Scientist: Which surface does the binder cover? The target is an HPt domain-containing protein from Geoalkalibacter, and the binder is an antibody Fv.

Target: MSSNTLPPPVDLTDLIEDLGSQKSVISSLIEQFNIDCPRYVRTLNEAICQKDGAKIEKTAHSMKSLLGIFQALQAYALAEEVEQRGRENKFEGIDALAVELNQEVERVQTYLARF

Starting design: VH: EVQLVQSGAEVKKPGASVKVSCKASGYDVIEYSMYWVRQAPGQGLEWIGEIDFENGETNFNEKFKSRATLTVDTSTSTAYLELSSLRSEDTAVYYCARGGPDGYWGQGTLVTVSS VL: DIQMTQSPSSLSASVGDRVTITCKASQNIYILLAWFQQKPGKAPKGLIYSASYLQSGVPSRFSGSGSGTDFTLTISSLQPEDFATYYCQQIAKRPVTFGQGTKVEIK

Backbone model:
């Protein structure tokens, strides 16, 4: 099986079309994502340890907003599942989802670093 | 610190041209565009256009496209706005502002057009 | 063109009050909204960029929130020096457009 069938972690088509040739704007958004999204992953892990469903939901919601800027659909879908589980106070297996989300966020960061 | 220092006030007659300068310091000018914005007395803010310091590319508000010329001199870190065929309604304070998400503005240049 | 609509157009508040100003974009601007303050006879001064990030040197009583089309500037405890007109600006699409301004008066 090919290990290279995974879709790209982001889709910058709309962002590039909207911002045109202003590299400083897109690079500023990437810098802010690189600061905020890892911090949200840490906050999320703390909330999971505390079994704080409301904080899990709120943190995952904030992550979705940032991921949506770059159309990071795989990371977005994981954050959406974590958000749902936080909303419903369903903590079984949520640690594994949080690990997957962090890995996908790192994939996004690596891809954006080339931009 | 980022600073944008503009040329002094101008008094012009209808039909004349005006050229306003904006000298930038405290950052690498080729990483950003320069916006030009005007504010008529007691009115809101109106974007005239922008110029990329690196390659000289411009975008204009269609309202000004036929009368506005934007240029840059990278060696002096200075941007210029020239507005031709002046009318009394062009009386305003003209600002330069660094393009991008964060807001740094020049002190403004009053241009008065009167017969 | 993206229309930016601020609410309210003006307000009066007392020192120490919490002040909230809204800005609505006619279409998605992501987080590409800035807030700035302008006092009479002065150039605009940047407060908030990218919807929620405090510009350097701006007091922490200023905060911003929102994404997409609905944005808010909050002053948590109004001070005498906060009398000014506040504008939002979008840079997502050309032409760059501004809200009409919100004048904050202390009473």
């Amino acid at each position: 099986m090919s290990s290279n069938t995974l879709p790209p972690p982001v889709d910058l088509t709309d962002l590039i079309e909207d911002l045109g040739s202003q590299k400083s704007v897109i690079s500023s958004l990437i810098e802010q994502f690189n600061i905020d999204c890892p911090r949200y992953v840490r906050t999320l892990n703390e909330a999971i340890c505390q079994k704080d469903g409301a904080k899990i939901e709120k943190t995952a919601h904030s992550m979705k907003s940032l991921l949506g800027i770059f159309q990071a659909l795989q990371a977005y879908a994981l954050a959406e599942e974590v958000e749902q589980r936080g909303r419903e106070n369903k903590f079984e297996g949520i640690d594994a989802l949080a690990v997957e989300l962090n890995q996908e966020v790192e994939r996004v960061q690596t891809y954006l670093a080339r931009f | 610190e980022v600073q944008l220092v503009q040329s002094g006030a101008e008094v012009k007659k209808p039909g004349a041209s005006v050229k306003v300068s904006c000298k930038a310091s405290g950052y690498d000018v080729i990483e950003y565009s320069m916006y030009w914005v005007r504010q008529a007395p007691g009115q809101g803010l109106e974007w005239i256009g922008e110029i990329d310091f690196e390659n000289g590319e411009t975008n204009f508000n269609e309202k000004f496209k036929s009368r506005a010329t934007l240029t840059v001199d990278t060696s002096t870190s200075t941007a210029y706005l020239e507005l031709s065929s002046l009318r009394s309604e062009d009386t305003a304070v003209y600002y330069c502002a660094r393009g991008g998400p964060d807001g740094y503005w020049g002190q403004g240049t009053l241009v008065t057009v009167s017969s | 063109d993206i229309q930016m609509t601020q609410s309210p157009s003006s307000l009066s508040a007392s020192v120490g009050d919490r002040v909230t100003i809204t800005c609505k974009a006619s279409q998605n601007i992501y987080i590409l909204l800035a807030w700035f303050q302008q006092k009479p006879g002065k150039a605009p001064k940047g407060l908030i960029y990218s919807a929620s990030y405090l510009q350097s040197g701006v007091p922490s009583r200023f905060s911003g929130s929102g994404s997409g089309t609905d944005f808010t500037l909050t002053i948590s405890s109004l001070q005498p020096e906060d009398f000014a007109t506040y504008y939002c600006q979008q840079i997502a699409k050309r032409p760059v457009t501004f809200g009409q301004g919100t004048k904050v008066e202390i009473k």

Colleague: A mostly helical patch, with greasy L19, V25, L29 and I69 beside polar D18, Q22, S24, Q32 and D36. Every structure and outcome here is computed, and none is measured. H: and L: mark the binder's heavy and light chains, each numbered sequentially. Unprefixed residues are the target's.

Scientist: The first design combines L:L32V, L:R94N and L:V96I. L:L32 rests against L19 and L29, L:R94 hydrogen-bonds to Q22, and L:V96 has no steady partner.

Colleague: Predicted affinity rises, making this the current lead. Valine adds V25, asparagine keeps the Q22 bond, and isoleucine reaches Q22. H:D52 also forms a salt bridge with K23. The fit may be closer, but no single replacement can be credited.

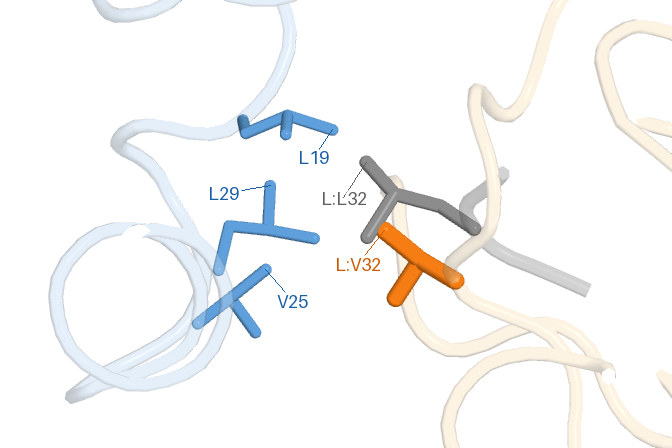
L:L32V beside L19, V25 and L29, with the old side chain gray, the new one orange and target residues blue. These views use one predicted model apiece and draw its polar contacts as dashes; the text goes by what most predictions agree on, which may be fewer bonds.

Scientist: What about H:P101L with L:A92F? The proline lies against S28, and the alanine skims D18, L19, S21 and Q22.

Colleague: Predicted affinity rises again, and both replacements carry forward. The pose shifts, leucine adds L29, and phenylalanine brushes L15, D18 and L19. Covering more greasy surface plausibly outweighs the hydrogen bonds lost to D18 and Q22.

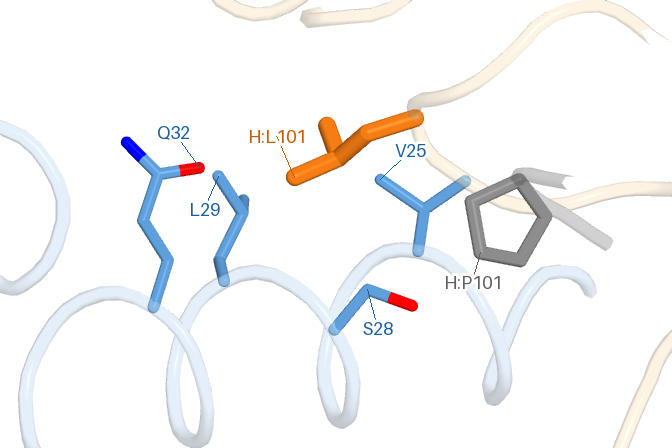
H:P101L with V25, S28, L29 and Q32.

Scientist: Take H:Y32W, H:G99E and L:I91L. H:Y32 contacts S24, H:G99 grazes it, and L:I91 meets V25.

Colleague: Predicted affinity falls sharply, with no reliable placement of the binder. Added bulk near S24 might be responsible.

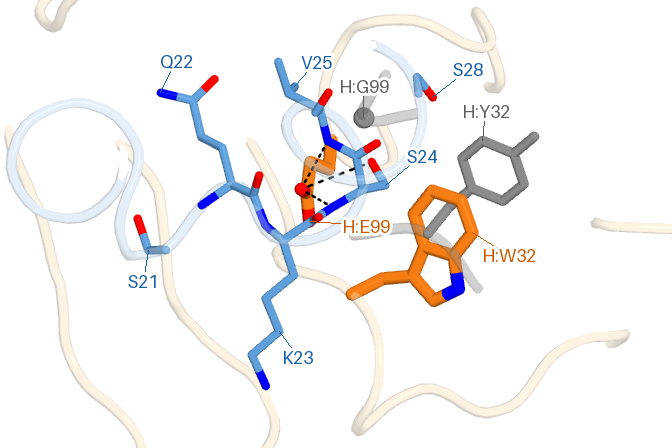
H:G99E and H:Y32W near Q22, S24 and V25.

Scientist: And L:I31L with L:N94G? The isoleucine touches L66, while the asparagine bonds to Q22 and the D18 backbone.

Colleague: It falls in the prediction. Leucine spreads across S65, L66 and I69, but glycine merely grazes D18. Losing asparagine's hydrogen bonds probably costs more than leucine adds.

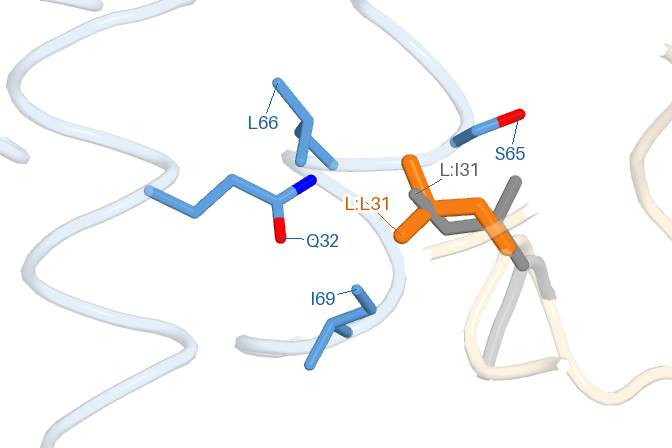
L:I31L with Q32, S65, L66 and I69.

Scientist: Next come H:D52S, H:G100A and L:V32I. H:D52 pairs with K23, the H:G100 backbone bonds to S24, and L:V32 contacts L29 and I69.

Colleague: There is a large fall in predicted affinity, and the pose becomes uncertain. Serine cannot form the salt bridge, and the other replacements may crowd the interface.

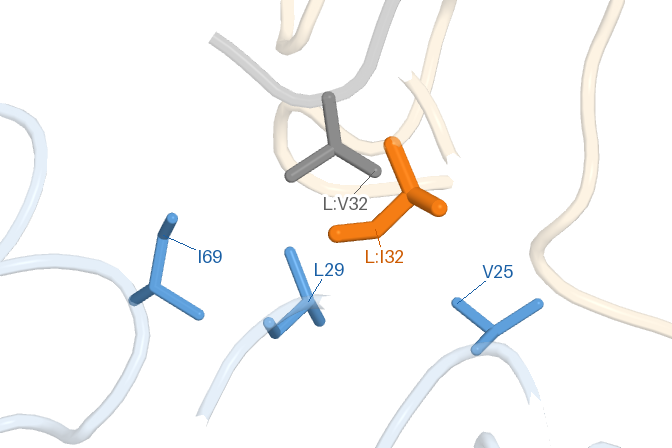
L:V32I with V25, L29 and I69.

Scientist: How do H:E54Q and L:F92W fare? The glutamate also pairs with K23, and the phenylalanine lightly touches L15, D18 and L19.

Colleague: Predicted affinity falls. Glutamine keeps only a neutral hydrogen bond to K23. Tryptophan reaches L15 and I69, but L:I31 loses L66 and L:S67 its bond to H61. Either lost charge or a displaced light chain could explain it.

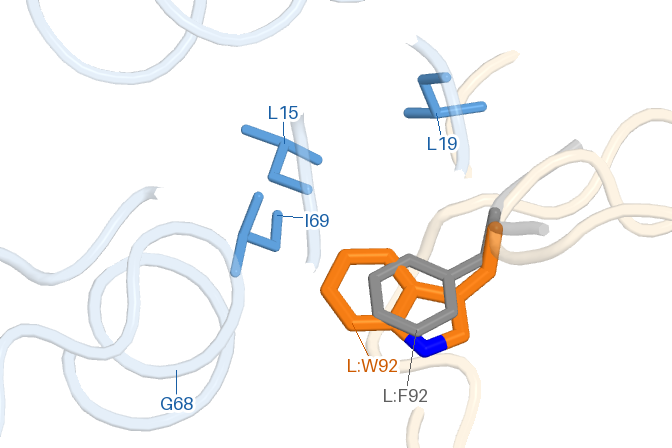
L:F92W with L15, L19, G68 and I69.

Scientist: Consider H:S33M and H:E50H. H:S33 hydrogen-bonds to S24, and H:E50 lies against S21 and Q22, bonding to the latter.

Colleague: Predicted affinity falls steeply, and no dependable pose emerges. Both replacements probably disturb the polar fit around this target loop.

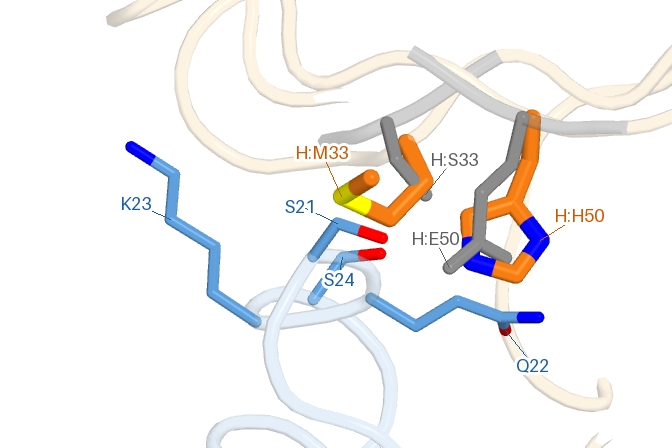
H:S33M and H:E50H, laid onto the current lead's pose, with S21, Q22, K23 and S24.

Scientist: What does H:N59K do? The asparagine only brushes D18 and S21.

Colleague: Predicted affinity rises, so this becomes the current lead. Lysine bonds to the E17 backbone, and the H:G100 backbone gains a bond to Q22. Lysine's longer reach seems useful in this setting.

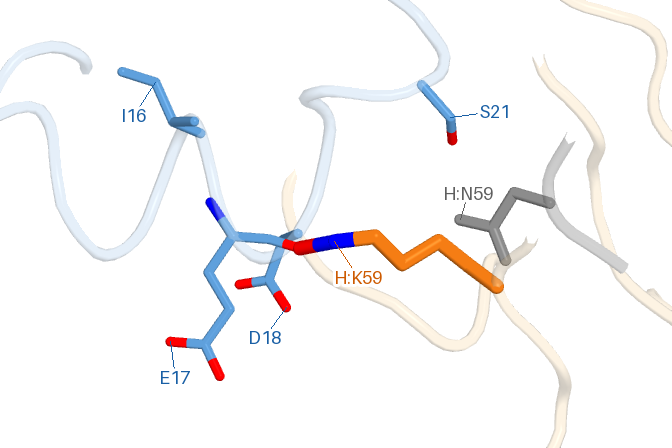
H:N59K with I16, E17, D18 and S21.

Scientist: And H:N55D with H:G56D, where neither original residue steadily touches the target?

Colleague: Predicted affinity falls. Neither aspartate finds a partner, and D18 trades a contact with L:N94 for one with L:K93. The contacts don't explain this result.

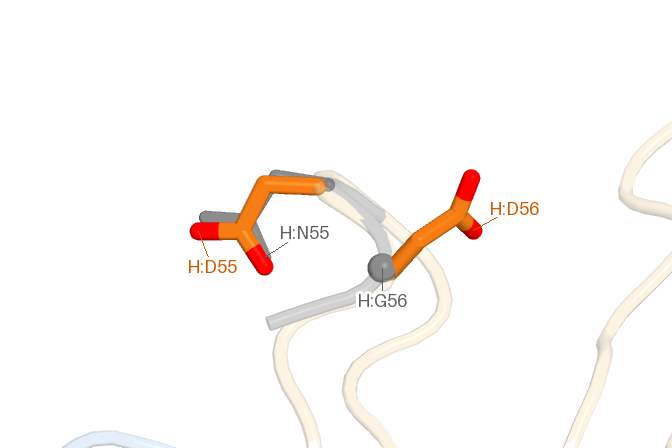
H:N55D and H:G56D, with no target residue close enough to draw.

Scientist: Take H:Y35N alone. The tyrosine just grazes Q22.

Colleague: The result is a fall in predicted affinity. Asparagine also only grazes Q22, while H:G100 loses its bond there and H:D52 leaves S21. In this background, the smaller residue may loosen its neighbours' grip.

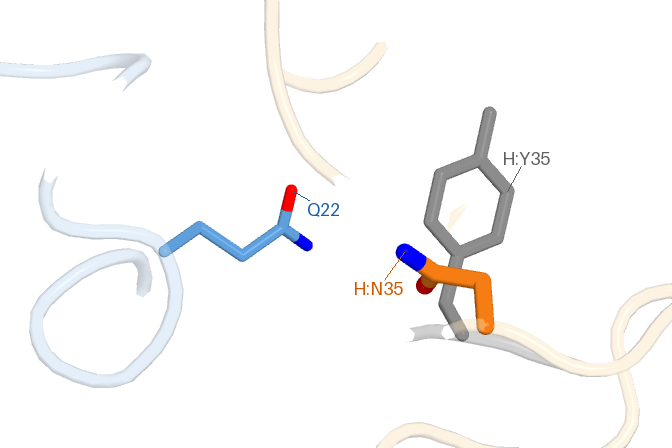
H:Y35N beside Q22.

Scientist: What about H:K59N with H:G99Y? The lysine holds the E17 backbone, and the glycine skims Q22 and S24.

Colleague: Predicted affinity falls a long way, leaving no trustworthy pose. An earlier lead accommodates H:N59, so I suspect the tyrosine.

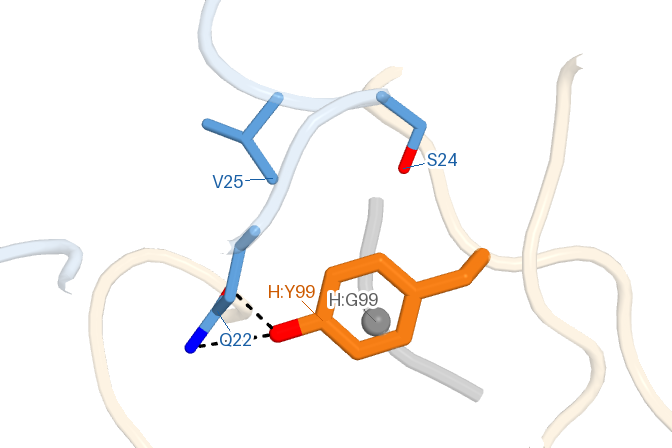
H:G99Y with Q22, S24 and V25.

Scientist: Then H:S33T and L:I31Y. The serine now bonds to the S21 backbone and touches Q22. The isoleucine brushes Q32, S65, L66 and I69.

Colleague: Predicted affinity falls. Tyrosine settles against L29, S65, L66 and I69, but threonine loses the S21 bond, and the H:K59 and H:G100 bonds disappear too. Extra packing apparently cannot replace them.

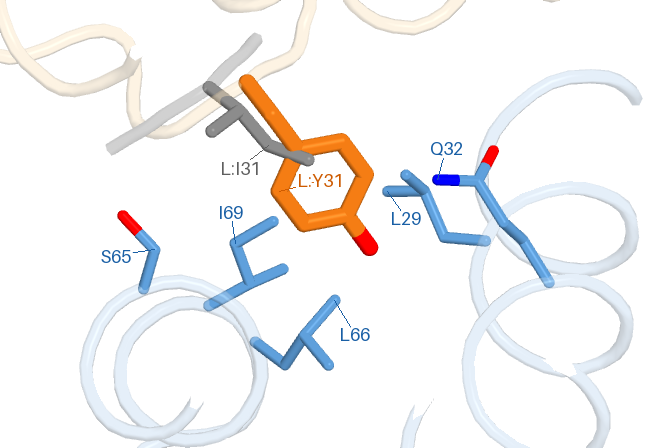
L:I31Y with L29, Q32, S65, L66 and I69.

Scientist: What if H:G99Y, at that glycine beside Q22 and S24, comes alone?

Colleague: Predicted affinity falls drastically, with no settled pose, so this replacement is sufficient. Either the ring has no room or the loop needs glycine's backbone freedom.

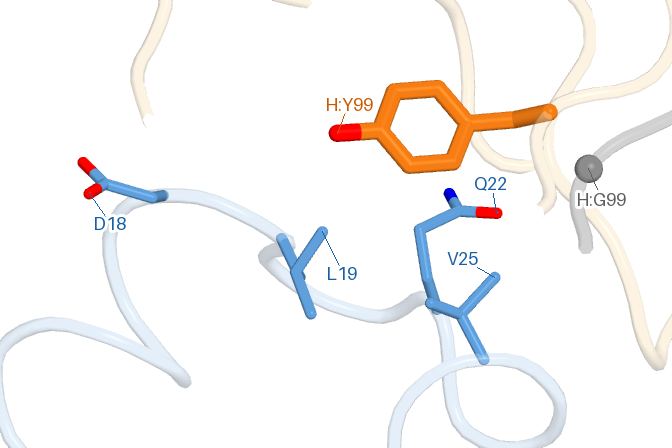
H:G99Y with D18, L19, Q22 and V25.

Scientist: And H:G99L with L:I31V? Those positions lightly contact Q22 and S24, and Q32, S65, L66 and I69, respectively.

Colleague: Again predicted affinity falls heavily and the placement is unreliable. Valine may contribute, but acidic, aromatic and aliphatic replacements of H:G99 all accompany this outcome, suggesting a problem of shape.

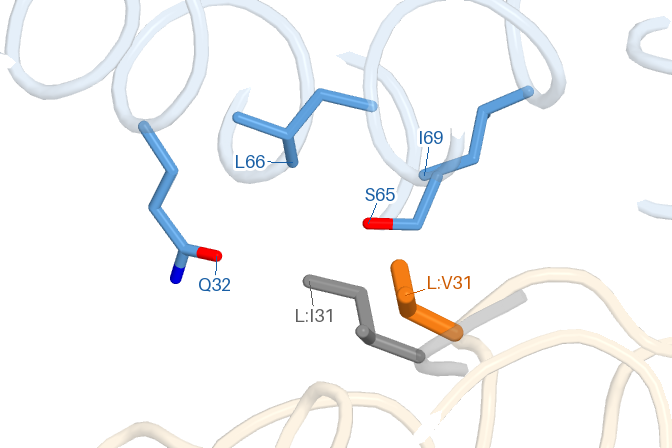
L:I31V with Q32, S65, L66 and I69.

Scientist: How about H:S33M with L:I96V? The serine holds the S21 backbone and meets Q22, which the isoleucine grazes.

Colleague: The predicted fall in affinity is large. Valine still grazes Q22, but methionine only skims S21, Q22 and K23, and H:E50 and H:G100 both lose their hold on Q22. As with threonine, a side chain larger than serine seems to disrupt the neighbourhood.

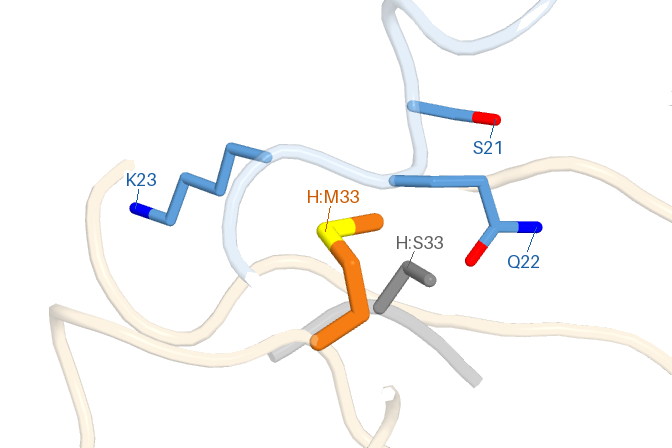
H:S33M with S21, Q22 and K23.

Scientist: Take H:Y32D with H:K59N. The tyrosine rests against S24, and the lysine bonds to the E17 backbone.

Colleague: Predicted affinity falls markedly. Aspartate gains a hydrogen bond to S24, but asparagine has no steady partner, and H:G100 and H:L101 lose Q22 and S28. The tyrosine ring may help support those neighbours.

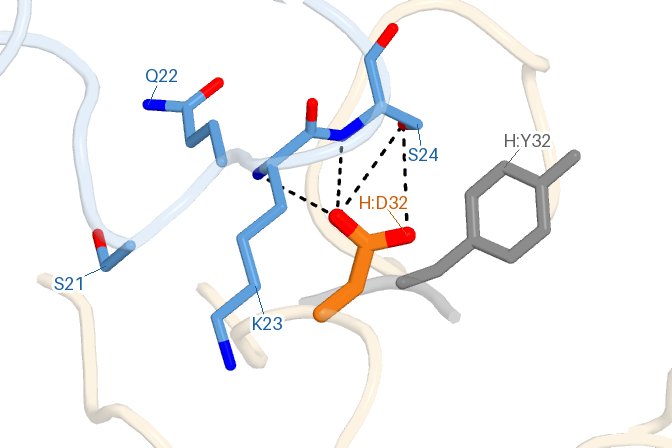
H:Y32D with S21, Q22, K23 and S24.

Scientist: And H:I30E with L:Y30F? The H:I30 backbone bonds to K23, while L:Y30 covers S65, G68 and I69.

Colleague: Predicted affinity falls. Phenylalanine keeps those contacts, but glutamate loses the backbone bond and forms no salt bridge with K23. That lost bond is a plausible cause, though the missing tyrosine hydroxyl could matter too.

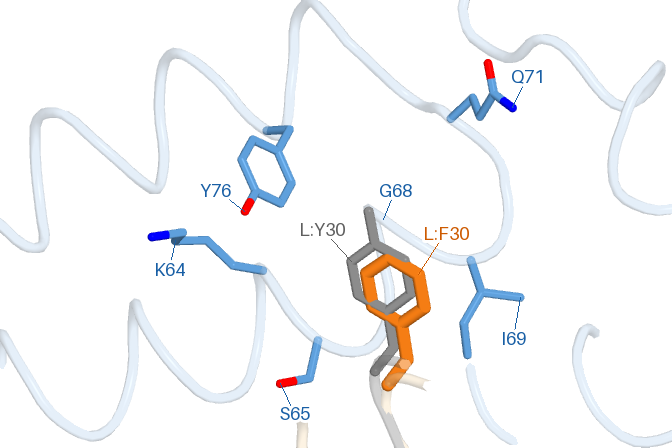
L:Y30F with S65, G68, I69 and Q71.

Scientist: What happens with H:Y35N and H:K59N together? The tyrosine grazes Q22, and the lysine holds the E17 backbone.

Colleague: Predicted affinity rises, and this becomes the current lead. H:N35 now bonds to Q22 and H:N59 to S21, while L:V32 gains L29. Yet H:Y35N alone lowers predicted affinity, and H:K59N alone would just restore an earlier lead. The positions appear coupled, perhaps because the two asparagines together seat the target loop better.

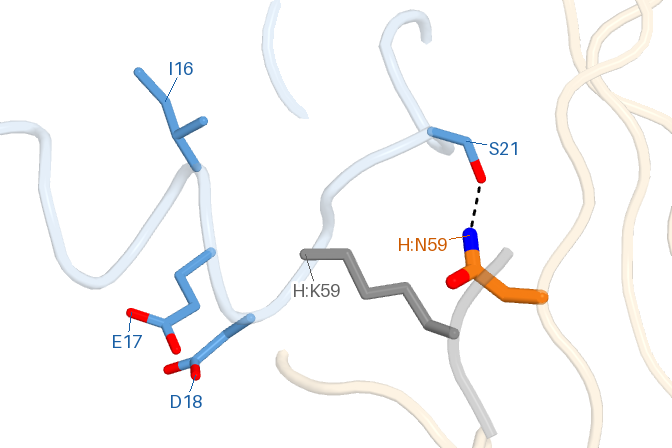
H:K59N with I16, E17, D18 and S21.

Scientist: So which design is best overall?

Colleague: That last one. It carries H:Y35N, H:P101L, L:L32V, L:A92F, L:R94N and L:V96I. Its predicted affinity is far above the starting design's, and its interface is confidently modelled.

Final design: VH: EVQLVQSGAEVKKPGASVKVSCKASGYDVIEYSMNWVRQAPGQGLEWIGEIDFENGETNFNEKFKSRATLTVDTSTSTAYLELSSLRSEDTAVYYCARGGLDGYWGQGTLVTVSS VL: DIQMTQSPSSLSASVGDRVTITCKASQNIYIVLAWFQQKPGKAPKGLIYSASYLQSGVPSRFSGSGSGTDFTLTISSLQPEDFATYYCQQIFKNPITFGQGTKVEIK

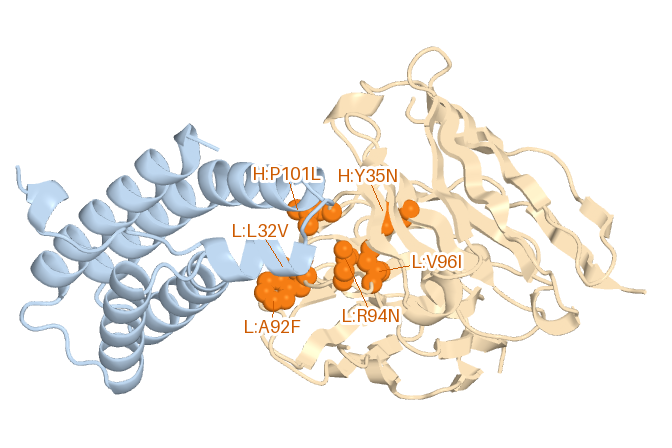
The final complex, with the target pale blue, the binder pale orange and side chains that differ from the start as orange spheres.

Scientist: What does this target want from a binder?

Colleague: The predictions favor polar partners for its loop: H:N35 for Q22 paired with H:N59 for S21, H:E50 alongside, and acidic H:D52 and H:E54 for K23. They favor hydrophobic cover on the helices, with H:L101 and L:V32 over L29, L:F92 over L15, L:I31 over L66 and L:Y30 over I69. H:Y32 covers S24, while L:S50, L:Y53, L:S67 and L:N94 hydrogen-bond to Q32, D36, H61 and D18, respectively.

They argue most clearly against replacing glycine at H:G99. Enlarging H:S33, removing the acids facing K23 and adding acids at H:N55 and H:G56 also look unfavorable, although those replacements all come in combinations. Extra contacts are not favored when they come at the cost of the hydrogen bonds around S21 and Q22.